How does a small protein grip a surface that offers both the polar backbone edge of a β-strand and a broad spread of hydrophobic side chains? The first calls for aligned hydrogen bonds, the second for a fit in shape. That was the problem posed by this site on carbon monoxide dehydrogenase from Sulfodiicoccus acidiphilus.

The target sequence was: MGVPNFPEKVASCFPGLNSINKEGDGYKISLRLGVGPIKGDFKATMKYSEVIEGKSVTINARGTGMSSNADLTARVELNDGTPLELKWAADVKVGGVLASVGSRMMEGVANKIVDELFQCLKGKLES

The starting design was a 77-residue minibinder: PERFRFEGSFRFSDGEIVEAKLNPPPGSFRELAEALLRALRKLIRRGDRRAILRAVKELHIPFFLVVIIALLASSSQ

Predicted structure:
């Protein structure tokens, strides 16, 4: 059980992952997506802020690739009690130009990546 | 630019999930979200709040990537 290394263990399931490196208070991620003759890089950074140990964290992530970009801001809170409550809210903004040109191809890539990631994670998370 | 908001509230009693709310309801991410909840349940049964938050923090990386790619695919609809 690689409990303390969830990011590396989970990230190893992501097809096309080039690297994931801890950088300061976050991670820097590089991956390469390939669908037939089309190949593209996607780079992302993820940072944690407003950390209250054992209680809450704010997550900021930004990614760019294949003429697209995305920004995520999320807050996670763990509220003690009976019942114990884990609350989460995320706002995602997505921009980019590839949707109009490669939309069917991007859809295929996303579906394939999701399927492969899910199968790998399901095995790791349920064992 | 397209904007999306995702929210969740998961409540646990005696190490079991007693309530789960997701808004919007998950589409293509449903199975992954369910697997994540099962993994979190194991940590919640241990009662280690720091491990729970650490796991959620570190699991956001693959979720962020999946969300981005799925949103890009969805925006082509």
């Amino acid at each position: 059980m690689g409990v303390p290394n969830f990011p590396e263990k989970v990230a190893s399931c992501f097809p096309g992952l080039n690297s994931i490196n801890k950088e300061g208070d976050g991670y820097k991620i590089s991956l390469r997506l390939g669908v037939g003759p089309i190949k593209g890089d996607f780079k992302a950074t993820m940072k944690y802020s407003e950390v209250i140990e054992g209680k809450s964290v704010t997550i900021n992530a930004r990614g760019t690739g294949m003429s697209s970009n995305a920004d995520l801001t999320a807050r996670v809170e763990l509220n003690d009690g009976t019942p114990l409550e884990l609350k989460w809210a995320a706002d995602v903004k997505v921009g980019g130009v590839l949707a109009s040109v490669g939309s069917r191809m991007m859809e295929g890539v996303a579906n394939k990546i999701v399927d492969e990631l899910f199968q790998c994670l399901k095995g790791k998370l349920e064992s | 630019p397209e904007r999306f908001r995702f929210e969740g509230s998961f409540r646990f009693s005696d190490g079991e999930i007693v309530e789960a709310k997701l808004n919007p309801p998950p589409g293509s991410f449903r199975e992954l979200a369910e697997a994540l909840l099962r993994a979190l349940r194991k940590l919640i049964r241990r009662g280690d709040r720091r491990a729970i938050l650490r796991a959620v923090k570190e699991l956001h990386i693959p979720f962020f990537l999946v969300v981005i790619i799925a949103l890009l695919a969805s925006s082509s609809q």

Its first strand paired with the target from L84 to V94, while its second helix lay across the hydrophobic surface. Every structure and binding verdict here came from computation rather than experiment. Each mutant was built on, and compared with, the best design so far, called the reference.

## Position 9

S to Q at position 9 was predicted to be harmless. On the binder's first strand, glutamine kept serine's contact with target K87 and added a hydrogen bond to target E85, without any net advantage. The starting design remained the reference.

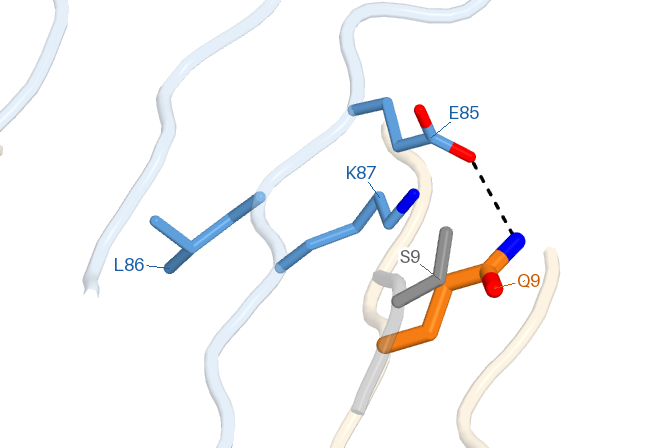
S to Q at position 9, with the old side chain gray, the new one orange, and target E85, L86 and K87 blue. The close-ups each come from a single predicted structure, whose polar contacts are dashed; the text counts only contacts that most of the models share.

## Position 42

With K to N at position 42, the mutant scored level with the reference and was set aside. This first-helix lysine had only grazed target E126, whereas asparagine hydrogen-bonded to it. Contacts lost elsewhere may have offset that bond.

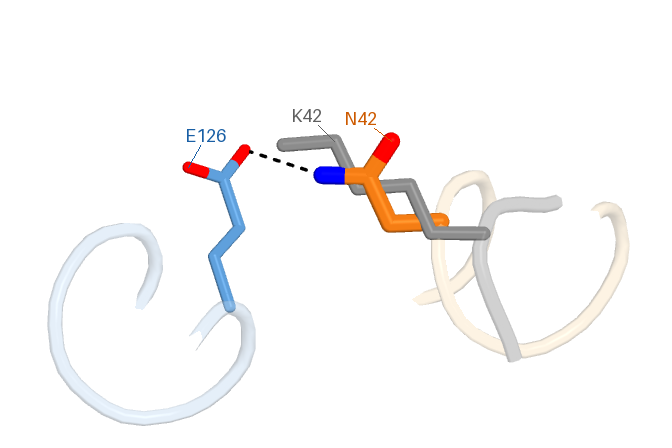
K to N at position 42, beside target E126.

## Positions 12, 65 and 71

This mutant combined F to P at position 12, L to I at position 65 and L to D at position 71. It scored far below the reference, and could not be placed reliably on the target.

Binder F12 had shared a backbone hydrogen bond with target L84, and the leucines had rested against target F14, I29 and V92. Proline lacks an amide hydrogen and aspartate is costly to bury, so both were plausible culprits, though neither was isolated.

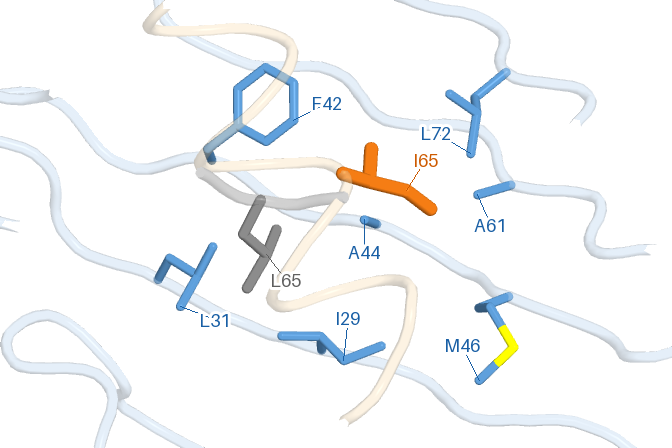
L to I at position 65, among target residues including I29, L31, F42 and M46.

## Positions 1, 5 and 11

Together, P to Y at position 1, R to Y at position 5 and R to K at position 11 were expected neither to help nor to hurt. Binder Y1 leaned on target K93, and binder K11 preserved the contacts with target P83 and E85. Position 5 gave up its salt bridge to target D91, but binder R3 took it over, perhaps compensating. None of these substitutions was kept.

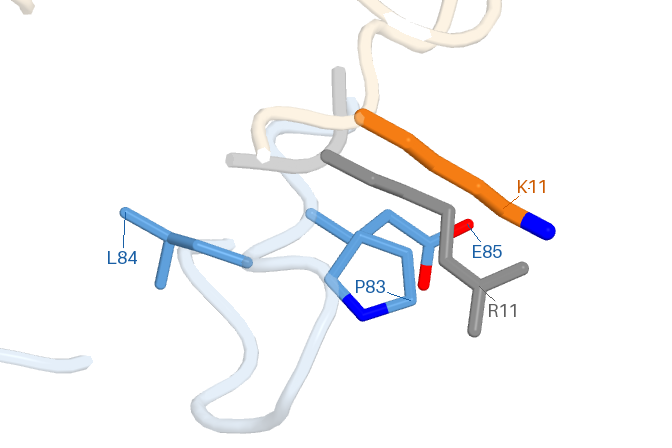
R to K at position 11, beside target P83, L84 and E85.

## Position 28

After S to P at position 28, the modelled interface improved greatly. Serine had scarcely reached target V114, while proline settled against it. Proline often suits the beginning of a helix, so it may have steadied the binder's first helix while adding nonpolar surface. This mutant became the reference.

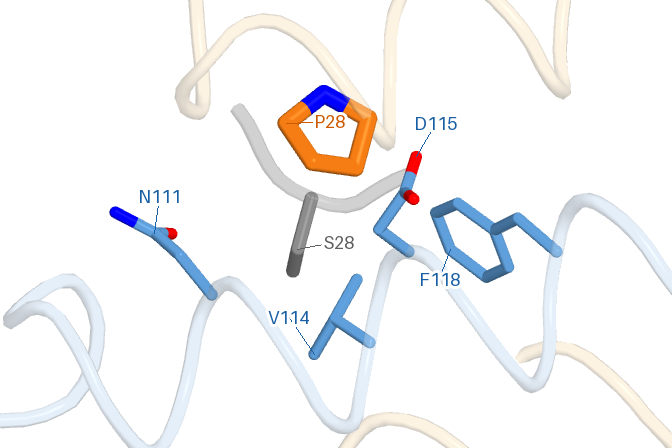
S to P at position 28, with target N111, V114, D115 and F118.

## Position 69

I to H at position 69 was predicted to be harmless. In the second helix, histidine retained the contacts with target F14 and L117, reached target L33 and hydrogen-bonded to the backbone of target P15. The cost of burying a polar ring may have cancelled those gains, and isoleucine stayed.

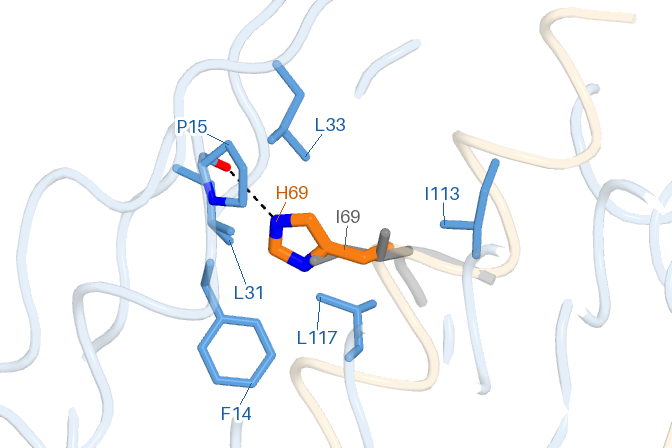
I to H at position 69, near target F14, P15, L33 and L117.

## Position 6

With F to L at position 6, the modelled interface deteriorated sharply. Leucine kept both the packing against target W88 and the backbone hydrogen bond with target A90, so its own contacts did not explain the drop. Elsewhere, hydrogen bonds to target E85 and W88 disappeared.

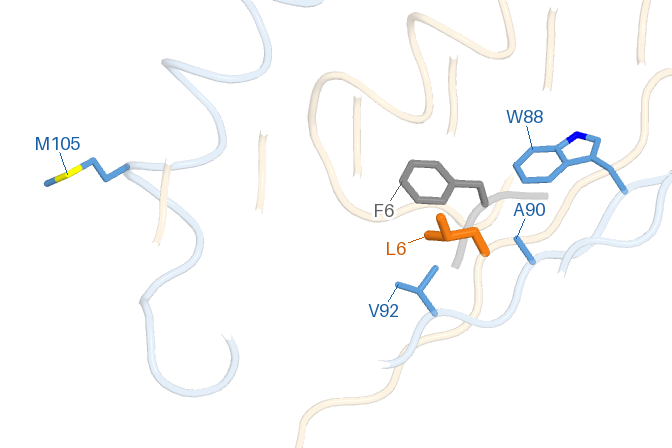
F to L at position 6, with target W88, A90, V92 and M105.

## Position 60

H to T at position 60 was predicted to be helpful. Histidine had touched target M46 and I59 and hydrogen-bonded to target W88. Threonine kept the I59 contact and bonded to target Y48 instead. The binder also shifted, bringing its E2 and F4 against target V101, so the benefit may have extended beyond the new bond. Threonine joined P28 in the reference.

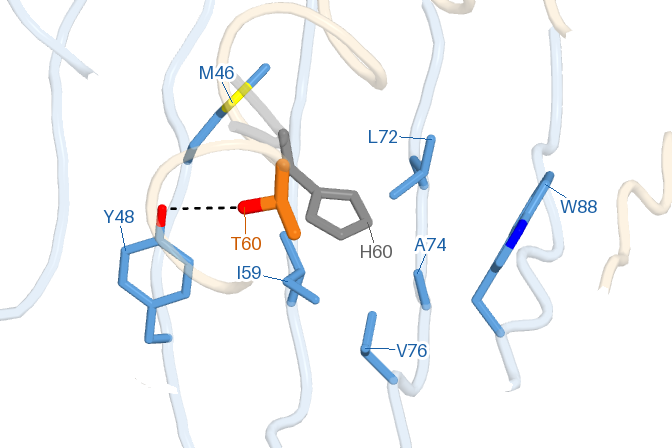
H to T at position 60, near target M46, Y48, I59 and W88.

## Position 65

Tried alone, L to I at position 65 scored below the reference. Leucine had reached target F14, I29, L31 and M46, and isoleucine lost the last two. Branching closer to the backbone probably fitted this hydrophobic patch less well.

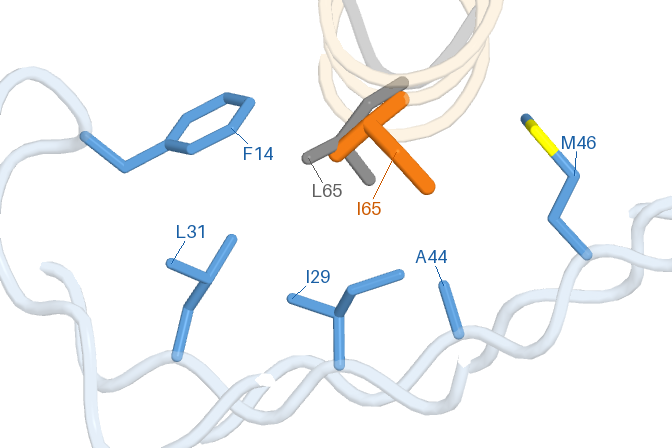
L to I at position 65, near target F14, I29, L31 and M46.

## Position 6 again

F to V at position 6 was expected to hurt. Valine held the strand pairing and still met target W88, but traded packing with target V92 for packing with target A90. Its shorter reach may have been the difficulty.

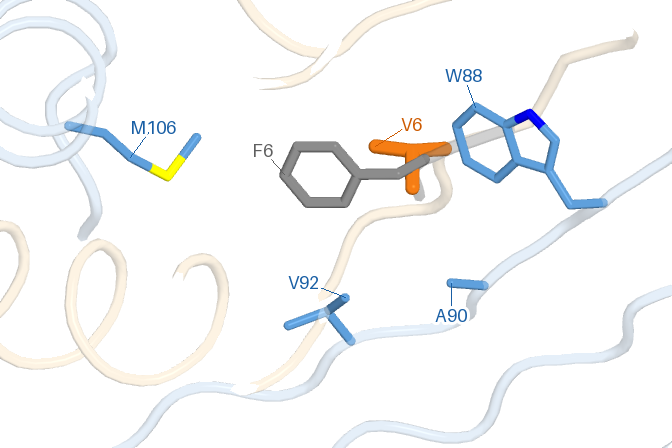
F to V at position 6, with target W88, A90, V92 and M106.

## Positions 26, 31 and 71

Next came P to F at position 26, E to R at position 31 and L to A at position 71. This mutant scored above the reference and replaced it.

The original proline and glutamate had hardly engaged the target. Now binder F26, in a loop, lay against target S103 and E107. Binder R31 hydrogen-bonded to target N111, formed a salt bridge with target D115 and touched target F118. Alanine largely surrendered leucine's contacts with target V92, V94 and M106. Added packing and complementary charge could explain the gain, but no single substitution could be credited.

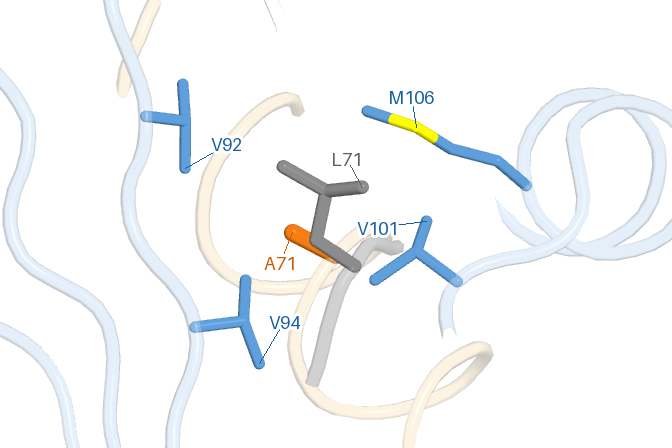
L to A at position 71, with target V92, V94, V101 and M106.

## Position 72

L to D at position 72 was predicted to be very harmful. Leucine had nestled among target F42, G63, T64 and S68 to A70, whereas aspartate merely brushed target M66 and L98. A carboxylate was presumably ill suited to a pocket with no positive partner.

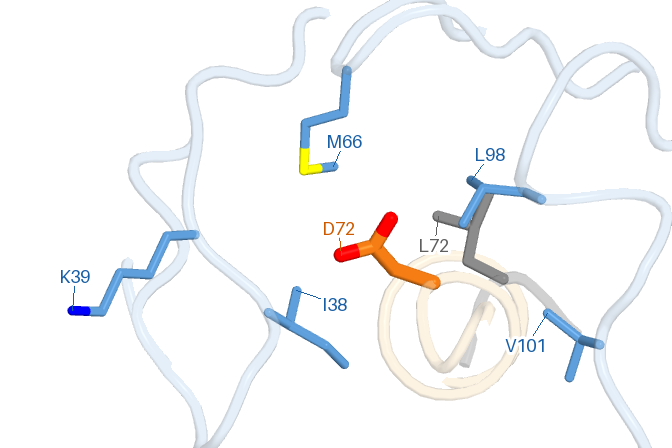
L to D at position 72, near target I38, K39, M66 and L98.

## Position 67

The modelled interface deteriorated with V to A at position 67. Valine had rested on target L72, which alanine could hardly reach. Even this small hydrophobic contact appeared to matter, although binder E2 also lost its hydrogen bond to target V101.

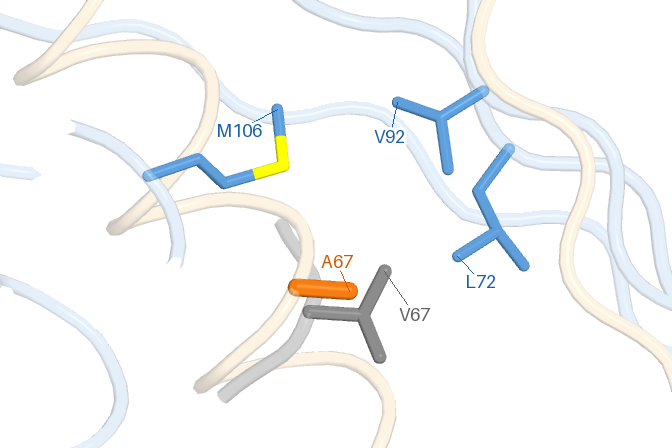
V to A at position 67, with target L72, V92 and M106.

## Positions 6, 62 and 66

A mutant carrying F to L at position 6, P to L at position 62 and V to T at position 66 scored about the same as the reference, which stood. Binder L6 kept the same partners, position 62 still touched target V10, and position 66 exchanged target F14 and A110 for I113. Leucine at position 6 had been predicted to be very harmful alone, so either its companions compensated or the newer reference tolerated it.

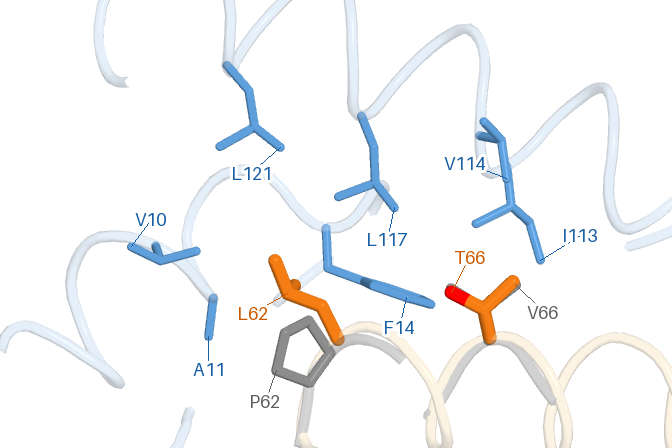
V to T at position 66 and P to L at position 62, near target V10, F14 and I113.

## Positions 9, 55 and 72

In combination, S to T at position 9, A to L at position 55 and L to Y at position 72 were expected to hurt badly. Threonine added contact with target E85, and the new leucine reached target F6. Tyrosine hydrogen-bonded to the target backbone at N69 and G95, but swapped the old pocket contacts for target V94, L98, A99 and M106. Its ring may have been too bulky for that pocket, though the other substitutions could have contributed.

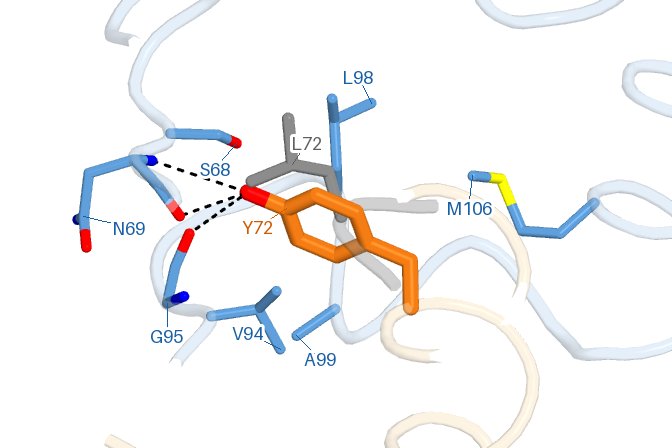
L to Y at position 72, near target N69, V94, G95 and L98.

## Position 3

R to K at position 3 was predicted to be harmless, and was not adopted. Lysine still lay against target K93 and avoided arginine's close approach of like charges, but that repulsion had apparently cost little.

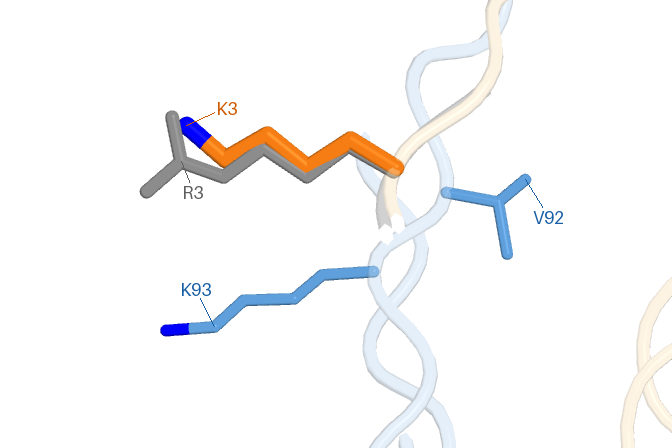
R to K at position 3, beside target V92 and K93.

## What the predictions favored

The best design carried S to P at position 28, H to T at position 60, P to F at position 26, E to R at position 31 and L to A at position 71. It scored far above the start, with a confidently modelled interface.

Its sequence was: PERFRFEGSFRFSDGEIVEAKLNPPFGPFRRLAEALLRALRKLIRRGDRRAILRAVKELTIPFFLVVIIAALASSSQ

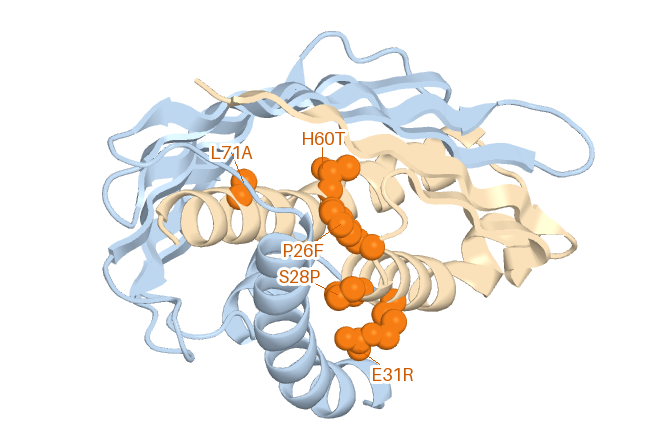
The final complex, with the target pale blue, the binder pale orange and the substituted side chains as orange spheres.

The predictions favored a binder strand paired through its even positions from 2 to 12, with phenylalanine the safest choice at 6. In and beside the first helix, they favored proline at 28 and, as a set with alanine at 71, phenylalanine at 26 and arginine at 31. The second helix did best with threonine at 60 facing target Y48, and with well-fitted hydrophobic side chains: leucine at 65, valine at 67 and leucine at 72.

Extra hydrogen bonds from binder positions 9, 42 and 69 brought no predicted gain. The changes to avoid were isoleucine at 65, a smaller side chain at 67 and a negative charge at 72. Less certainly, since they appeared only in combinations, the predictions also argued against tyrosine at 72, aspartate at 71 and proline in the paired strand.